# Nanobody mutations at the surface of a Hyphomonas toxin

The target is a toxin from Hyphomonas, possibly a single domain of it. The site spans an N-terminal strand and neighbouring helices, and the binder is a 114-residue nanobody. All structures and outcomes here are computed predictions, untested by experiment.

Target sequence: MNIDFSREAEADIAAINRNGIRLFGVQQAQKYATEMAEAFRFIAEYPLASPVRNELDRPVRVRLFGSHVILYEIREEVALILRIRHGHEDWSAD

Starting nanobody: QVQLVESGGGLVQAEGSLRLSCLVSGDILGYFYMGWYRQAPGKQREFVARIVGGGFINYADSVRGRFTISKDNSKKTLYLQMGSLQPEDTAVYYCRLEDGGDYWGQGTQVTVSS

Folding the sequences together gives this model.
């Protein structure tokens, strides 16, 4: 399945990369970016495997990688990445 | 200081091909995000293709199957191979790098005639 990114998700990716460099240095930030890419590939290959949260009146799916949570939804034949948030409280809340 | 310089634009007939290059110079940390965007006359700048998160590639629906993004880290160059070009692909094409800072090139004009 094809992946697309919201503007908010693009900004989240940039922030994760910038914070990773600042806090842990370039080599660790690159390793983390590889883990993020693997999570996107998993979503593309198995878009229905991740658990659903229905708190927003639509099925939002949740995929963990490292210390972050990818929030995405399926629209027609596209997995749209909505946000990438730190921690798991956003996918487990409510 | 980081600079991006696009090249390879020009005038091409419909169904033709072009390859854009983006040469990156300066101190770059890791190439965390590289992409191509375009702006047609009277339109907002739009996403075309990107390499995200250490190698994940995605395309806008309008170019999927026709365009290919790639990079050569040894040459510090990002590429966009554009095939099956249509008049609707006419735009200024911009290279983008996010690598601790957000950097854009000056753009290169692509014009597709019918």
């Amino acid at each position: 399945m094809n992946i697309d990114f919201s503007r908010e998700a693009e900004a989240d990716i940039a922030a994760i990369n910038r914070n990773g460099i600042r806090l842990f240095g370039v080599q660790q930030a690159q390793k983390y970016a590889t883990e993020m890419a693997e999570a996107f590939r998993f979503i593309a290959e198995y878009p229905l495997a991740s658990p659903v949260r229905n708190e927003l009146d639509r099925p939002v799916r949740v995929r963990l990688f490292g210390s972050h949570v990818i929030l995405y939804e399926i629209r027609e034949e596209v997995a749209l990445i909505l946000r990438i948030r730190h921690g798991h409280e956003d996918w487990s809340a409510d | 200081q980081v600079q991006l310089v696009e090249s390879g634009g020009g005038l091409v007939q419909a169904e033709g091909s072009l390859r854009l290059s983006c040469l990156v110079s300066g101190d770059i940390l890791g190439y965390f995000y590289m992409g191509w965007y375009r702006q047609a006359p009277g339109k907002q700048r739009e996403f075309v293709a990107r390499i995200v998160g250490g190698g994940f590639i995605n395309y806008a629906d309008s170019v999927r199957g026709r365009f290919t993004i790639s990079k050569d880290n040894s040459k510090k160059t990002l590429y966009l191979q554009m095939g099956s070009l249509q008049p609707e692909d006419t735009a200024v094409y911009y290279c983008r790098l996010e690598d601790g800072g957000d950097y854009w090139g000056q753009g290169t004009q692509v014009t597709v005639s019918s």

Numbering is sequential along each chain, rather than by an antibody scheme. Mutations are always in the nanobody. Each mutant is made from the running best and compared with it, beginning with the starting design.

## The aromatic contacts and their neighbours

Think of tyrosine in place of Phe32, with aspartate in place of Asn58, as a large downgrade to predicted binding. Originally, Phe32 in CDR1 lies against target Asn17, Ile21, Val26, Ala29, Gln30 and Ala33, while Asn58 in CDR2 meets target Phe5. The mutant has no reliable pose, so contacts cannot show which mutation is responsible.

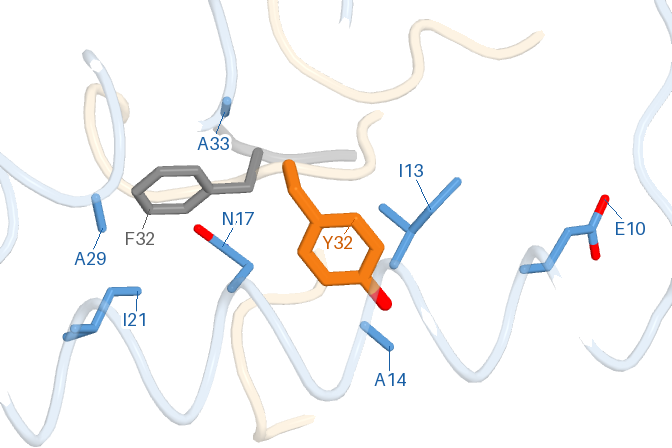
Tyrosine in place of Phe32 near target Asn17, Ile21 and Ala33, with the old side chain gray, the new one orange and target residues blue. Each close-up shows one of several predicted models, with close polar atoms joined by dashes; some don't hold up in repeat predictions, and the text doesn't count them.

Once tryptophan is in place of Phe32 and glutamine in place of Glu98, the nanobody is predicted to bind more loosely. The larger ring loses target Val26, Gln98 in CDR3 only grazes target Ala14, and the nanobody's Leu29 leaves target Ile21. Tryptophan may be too bulky here, though the two mutations are not separated.

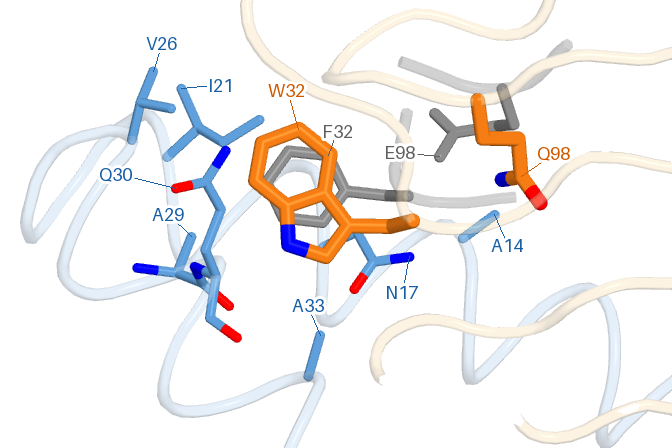
Tryptophan in place of Phe32 and glutamine in place of Glu98, with target Ala14, Ile21 and Val26.

With lysine in place of Arg50 and arginine in place of Phe56, modelled binding is greatly diminished. Arg50 originally forms a salt bridge with target Glu10, and Phe56 covers target Ile3, Phe5, Ala37, Phe40 and Arg41. No dependable pose emerges, but a positive charge plausibly suits this largely hydrophobic patch poorly.

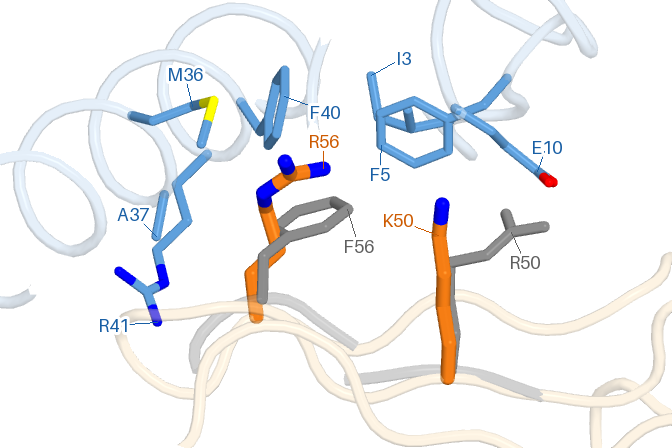
Lysine in place of Arg50 and arginine in place of Phe56, overlaid on the earlier pose, with target Phe5, Glu10 and Phe40.

For tyrosine in place of Phe32 alone, predicted affinity improves greatly. Tyr32 keeps target Asn17 and Ala33, gives up Ile21, Val26 and Ala29, and hydrogen-bonds to Gln30, so a ring with a polar tip appears to suit this helical surface. The nanobody's Tyr33 gains target Phe5 and a hydrogen bond to Glu10, while its Arg50 loses the Glu10 salt bridge. This mutant becomes the running best, and implicates Asp58 in the earlier pair's loss.

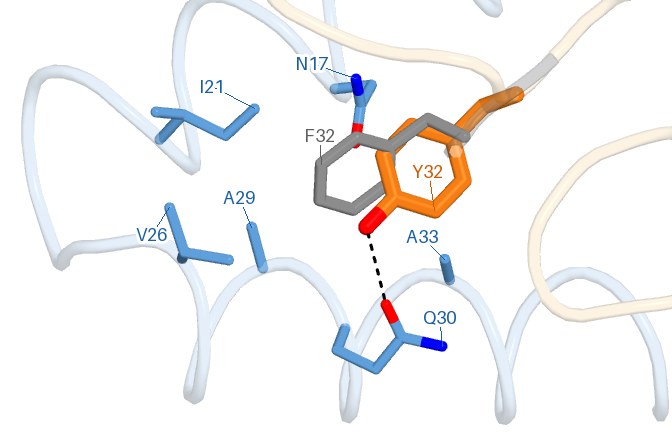
Tyrosine in place of Phe32, with target Asn17, Gln30 and Ala33.

## CDR2 and the Arg18 patch

Alanine in place of Gly54, with valine in place of Glu98, is expected to leave the nanobody better able to bind. Ala54 keeps the backbone hydrogen bond to target Ala33 and adds packing against Ala33 and Thr34. Val98, like the glutamate, only brushes the target. The added methyl group is the more visible explanation, although neither mutation is isolated. Both enter the running best.

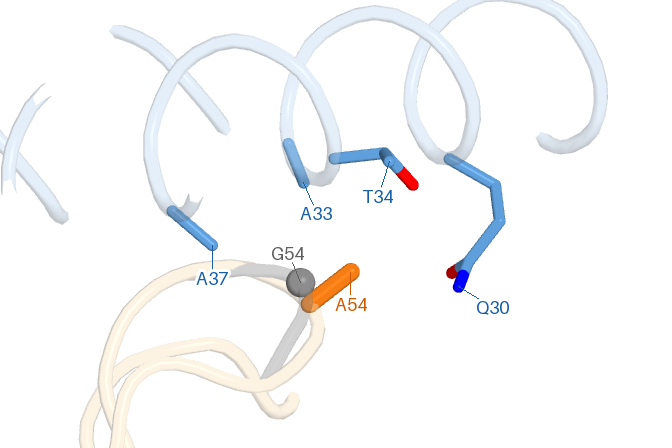
Alanine in place of Gly54, with target Ala33 and Thr34.

Proline in place of Arg50 amounts to a large downgrade in computed binding. In the running best, Arg50 forms a salt bridge with target Asp4 and rests against Phe5. Proline cannot supply that charge and may distort the nanobody's strand; the mutant finds no credible pose.

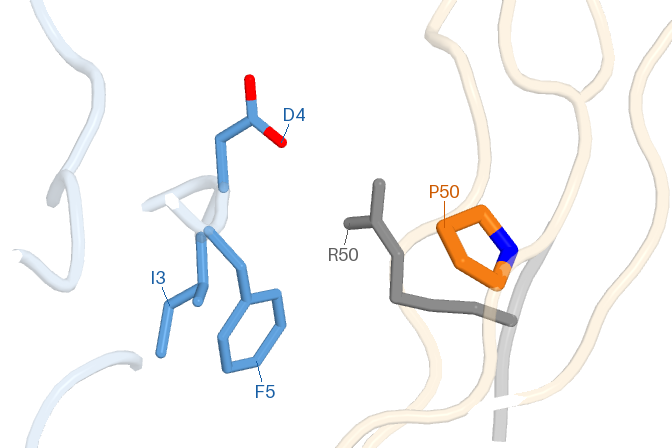
Proline in place of Arg50, overlaid on the earlier pose, with target Ile3, Asp4 and Phe5.

Given serine in place of Leu29 and asparagine in place of Gly55, the nanobody is predicted to bind far more loosely. Ser29 abandons leucine's contacts with target Arg18 and Ile21, and the nanobody's Tyr32 loses its bond to target Gln30. Asn55 adds a hydrogen bond to target Arg41, which apparently cannot compensate.

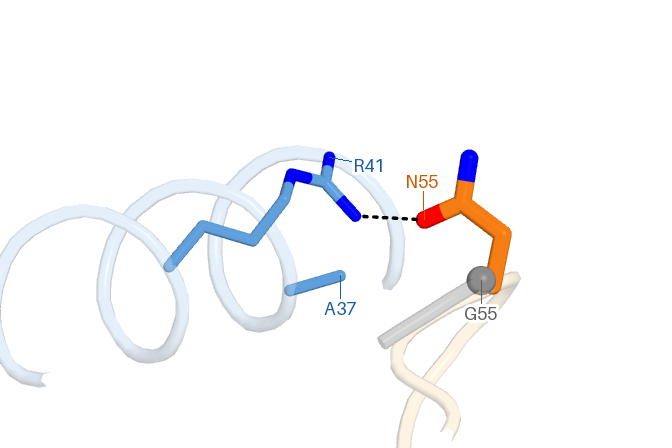
Asparagine in place of Gly55, with target Ala37 and Arg41.

With asparagine in place of Gly30 and aspartate in place of Gly100, modelled binding is enhanced. Both glycines barely reach the target, whereas both new side chains lie against its Arg18, and the nanobody's Leu29 gains target Arg22. Polar groups plausibly suit this basic patch, though Asp100 shows no salt bridge. Both mutations join the running best.

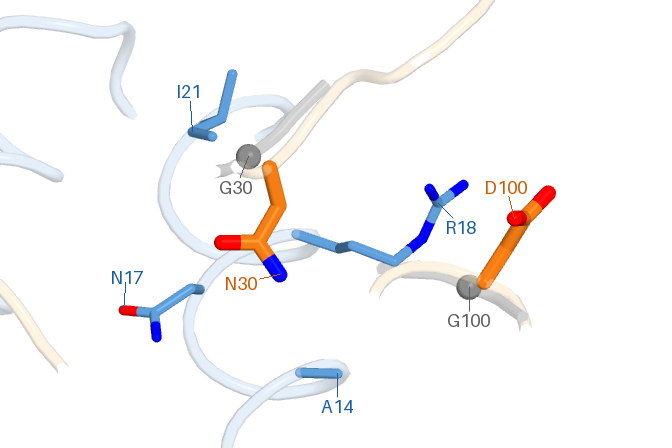
Asparagine in place of Gly30 and aspartate in place of Gly100, with target Asn17, Arg18 and Ile21.

For alanine in place of Gly55 and lysine in place of Arg96, predicted affinity worsens. Ala55 keeps the backbone bond to target Arg41. Lys96 keeps the salt bridge to target Glu10 but sits near Arg7, where like charges may repel. The nanobody's Leu29 also loses target Arg18 and Arg22.

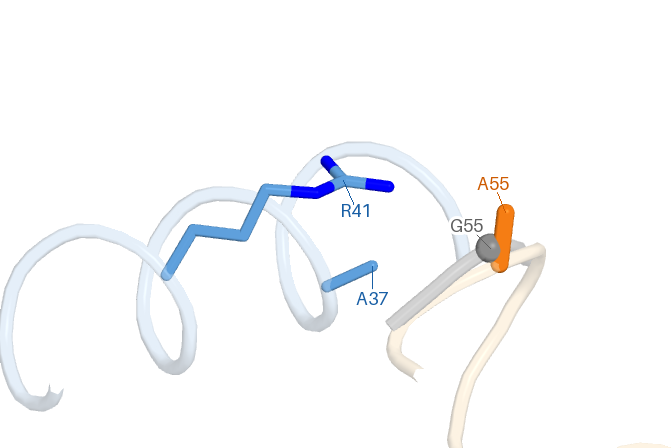
Alanine in place of Gly55, with target Ala37 and Arg41.

Phenylalanine in place of Val52 is expected to leave the nanobody much less able to bind. The ring meets the same target residues as valine, Phe5, Ile13 and Phe40, but the nanobody's Leu29 and Asn30 both leave target Arg18. The extra bulk may shift the nanobody enough to loosen CDR1.

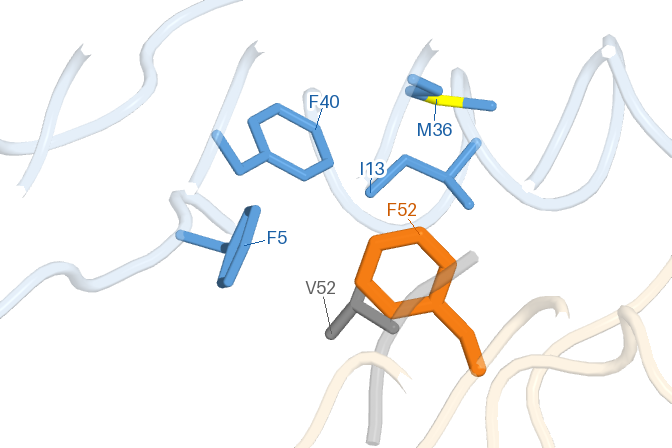
Phenylalanine in place of Val52, with target Phe5, Ile13 and Phe40.

Think of serine in place of Asp100 as neutral for predicted binding. Serine only skims target Arg18, while the nanobody's Asn30 gains target Asn17. A negative charge at position 100 thus seems dispensable. The running best retains aspartate.

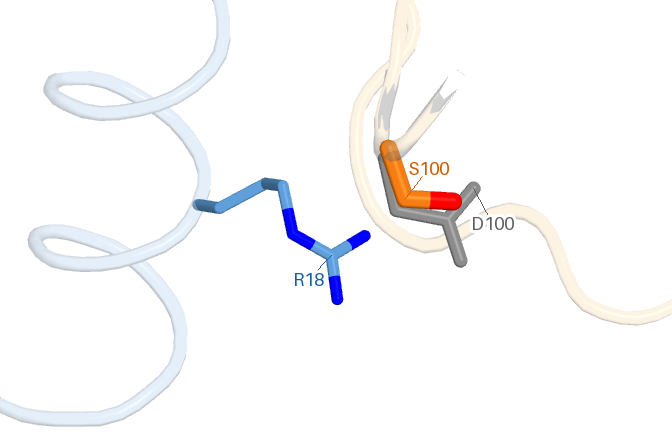
Serine in place of Asp100, with target Arg18.

## The hydrophobic patch and the helical face

Once threonine is in place of Val52 and glycine in place of Phe56, the nanobody is predicted to bind far more loosely. Both original side chains contact target Phe40 and its hydrophobic neighbours. Adding a hydroxyl and removing a ring probably undermine this patch, but the mutant has no trustworthy pose to examine.

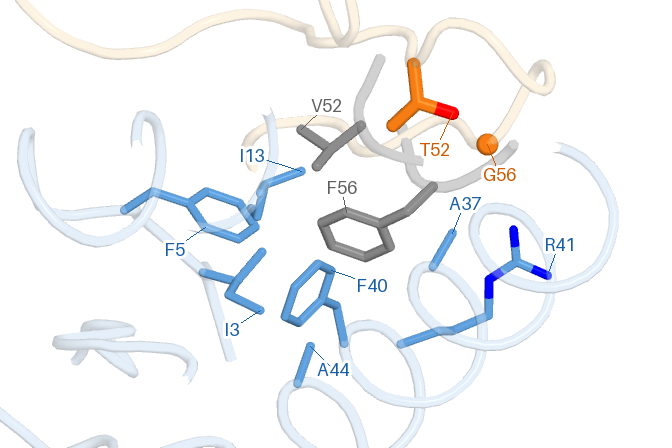
Threonine in place of Val52 and glycine in place of Phe56, with target Phe5, Ile13 and Phe40.

With glutamate in place of both Leu29 and Gly55, computed binding is diminished. Glu55 gains a salt bridge to target Arg41 and a hydrogen bond to Thr34, but loses glycine's backbone bond. Glu29 leaves target Arg18, Ile21 and Arg22, and the hydrogen bonds from the nanobody's Tyr32 and Ala54 disappear. Charge pairing apparently does not repay these losses.

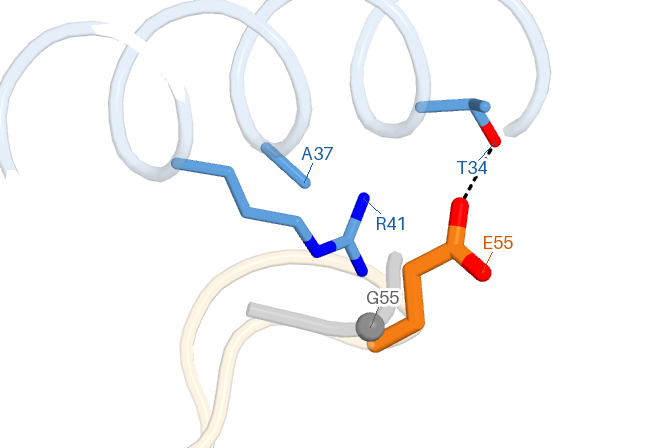
Glutamate in place of Gly55, with target Thr34, Ala37 and Arg41.

For threonine in place of Tyr32 and tyrosine in place of Arg96, predicted affinity falls. The shorter Thr32 retains only target Asn17, losing Gln30 and Ala33. Tyr96 makes no stable contact, forfeiting the salt bridge to target Glu10, and the nanobody's Leu29 loses its packing. Either mutation could account for the decline.

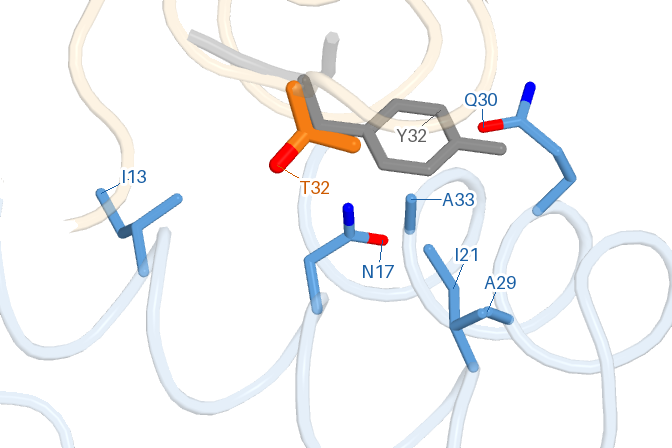
Threonine in place of Tyr32, with target Asn17, Gln30 and Ala33.

Isoleucine in place of Ala54, with tyrosine in place of Val98, is expected to leave the nanobody less able to bind. Tyr98 gains packing against target Glu10, Ala11 and Ala14. Ile54 trades target Thr34 for Gln30, whose hydrogen bond to the nanobody's Tyr32 disappears, perhaps through crowding.

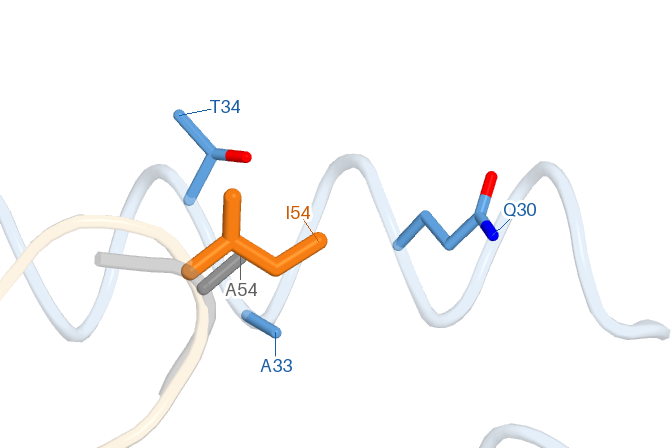
Isoleucine in place of Ala54, with target Gln30, Ala33 and Thr34.

Leucine in place of Phe56 is a downgrade to modelled binding. It retains target Ala37, Phe40 and Arg41 but misses Ile3, while the nanobody's Val52 loses target Ile13 and its Tyr32 loses the Gln30 bond. Hydrophobicity alone seems insufficient without the ring's reach.

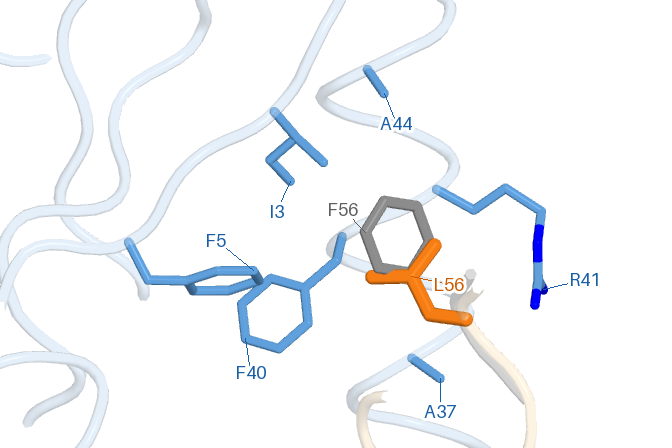
Leucine in place of Phe56, with target Ile3, Phe40 and Arg41.

Once leucine is in place of Asn30, the nanobody is predicted to bind more loosely. Leu30 leaves target Arg18 for Ile21, Val26 and Gln30. The nanobody's Leu29 loses target Arg18 and Arg22, and its Tyr32 loses the Gln30 bond, suggesting that a hydrophobic side chain here draws CDR1 out of position.

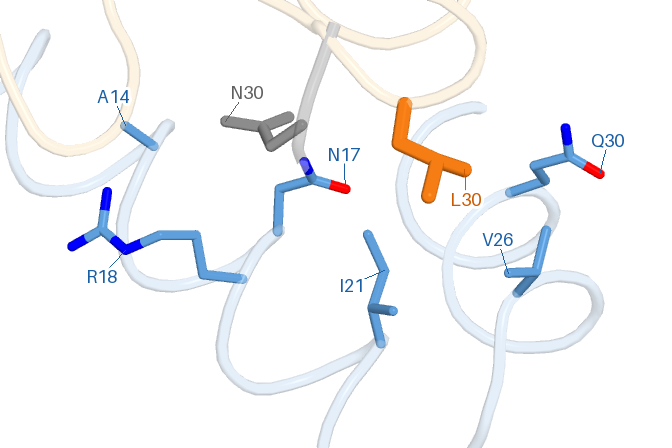
Leucine in place of Asn30, with target Arg18, Ile21, Val26 and Gln30.

## The interface as a whole

The overall best design carries Asn30, Tyr32, Ala54, Val98 and Asp100. Its modelled pose is confident, and it is predicted to bind far better than the starting nanobody.

Final nanobody: QVQLVESGGGLVQAEGSLRLSCLVSGDILNYYYMGWYRQAPGKQREFVARIVGAGFINYADSVRGRFTISKDNSKKTLYLQMGSLQPEDTAVYYCRLVDDGDYWGQGTQVTVSS

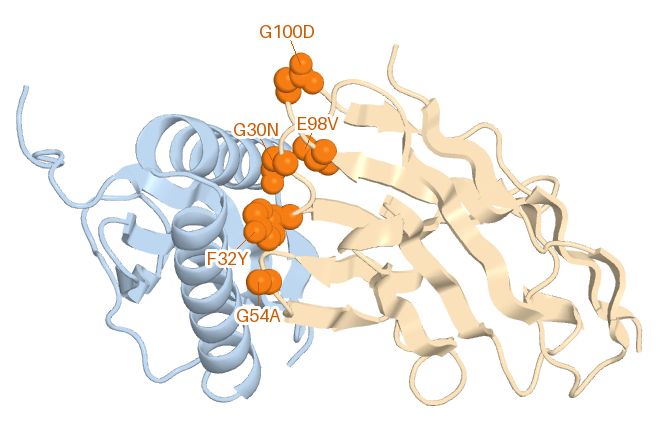
The final complex, with the target pale blue, the nanobody pale orange and side chains that differ from the start as orange spheres.

The predictions favor covering the target's hydrophobic patch of Ile3, Phe5, Ile13 and Phe40 with compact Val52 and aromatic Phe56, alongside Tyr33. They favor tyrosine at nanobody position 32, bonded to target Gln30, and arginines at 50 and 96, paired with target Asp4 and Glu10. Around target Arg18, the preferred arrangement is hydrophobic Leu29 beside polar Asn30, while position 100 accepts aspartate or serine. Small Ala54 and Gly55 appear to suit the close backbone approach to target Ala33 and Arg41.

The predictions argue against proline at 50, extra bulk at 52, loss of the ring at 56, leucine at 30 and probably aspartate at 58. Polar replacements for Leu29 and larger residues at 54 or 55 also fare poorly, though only in paired mutations. New contacts generally do not pay when they come with the loss of the Tyr32 hydrogen bond or of CDR1 packing against target Arg18.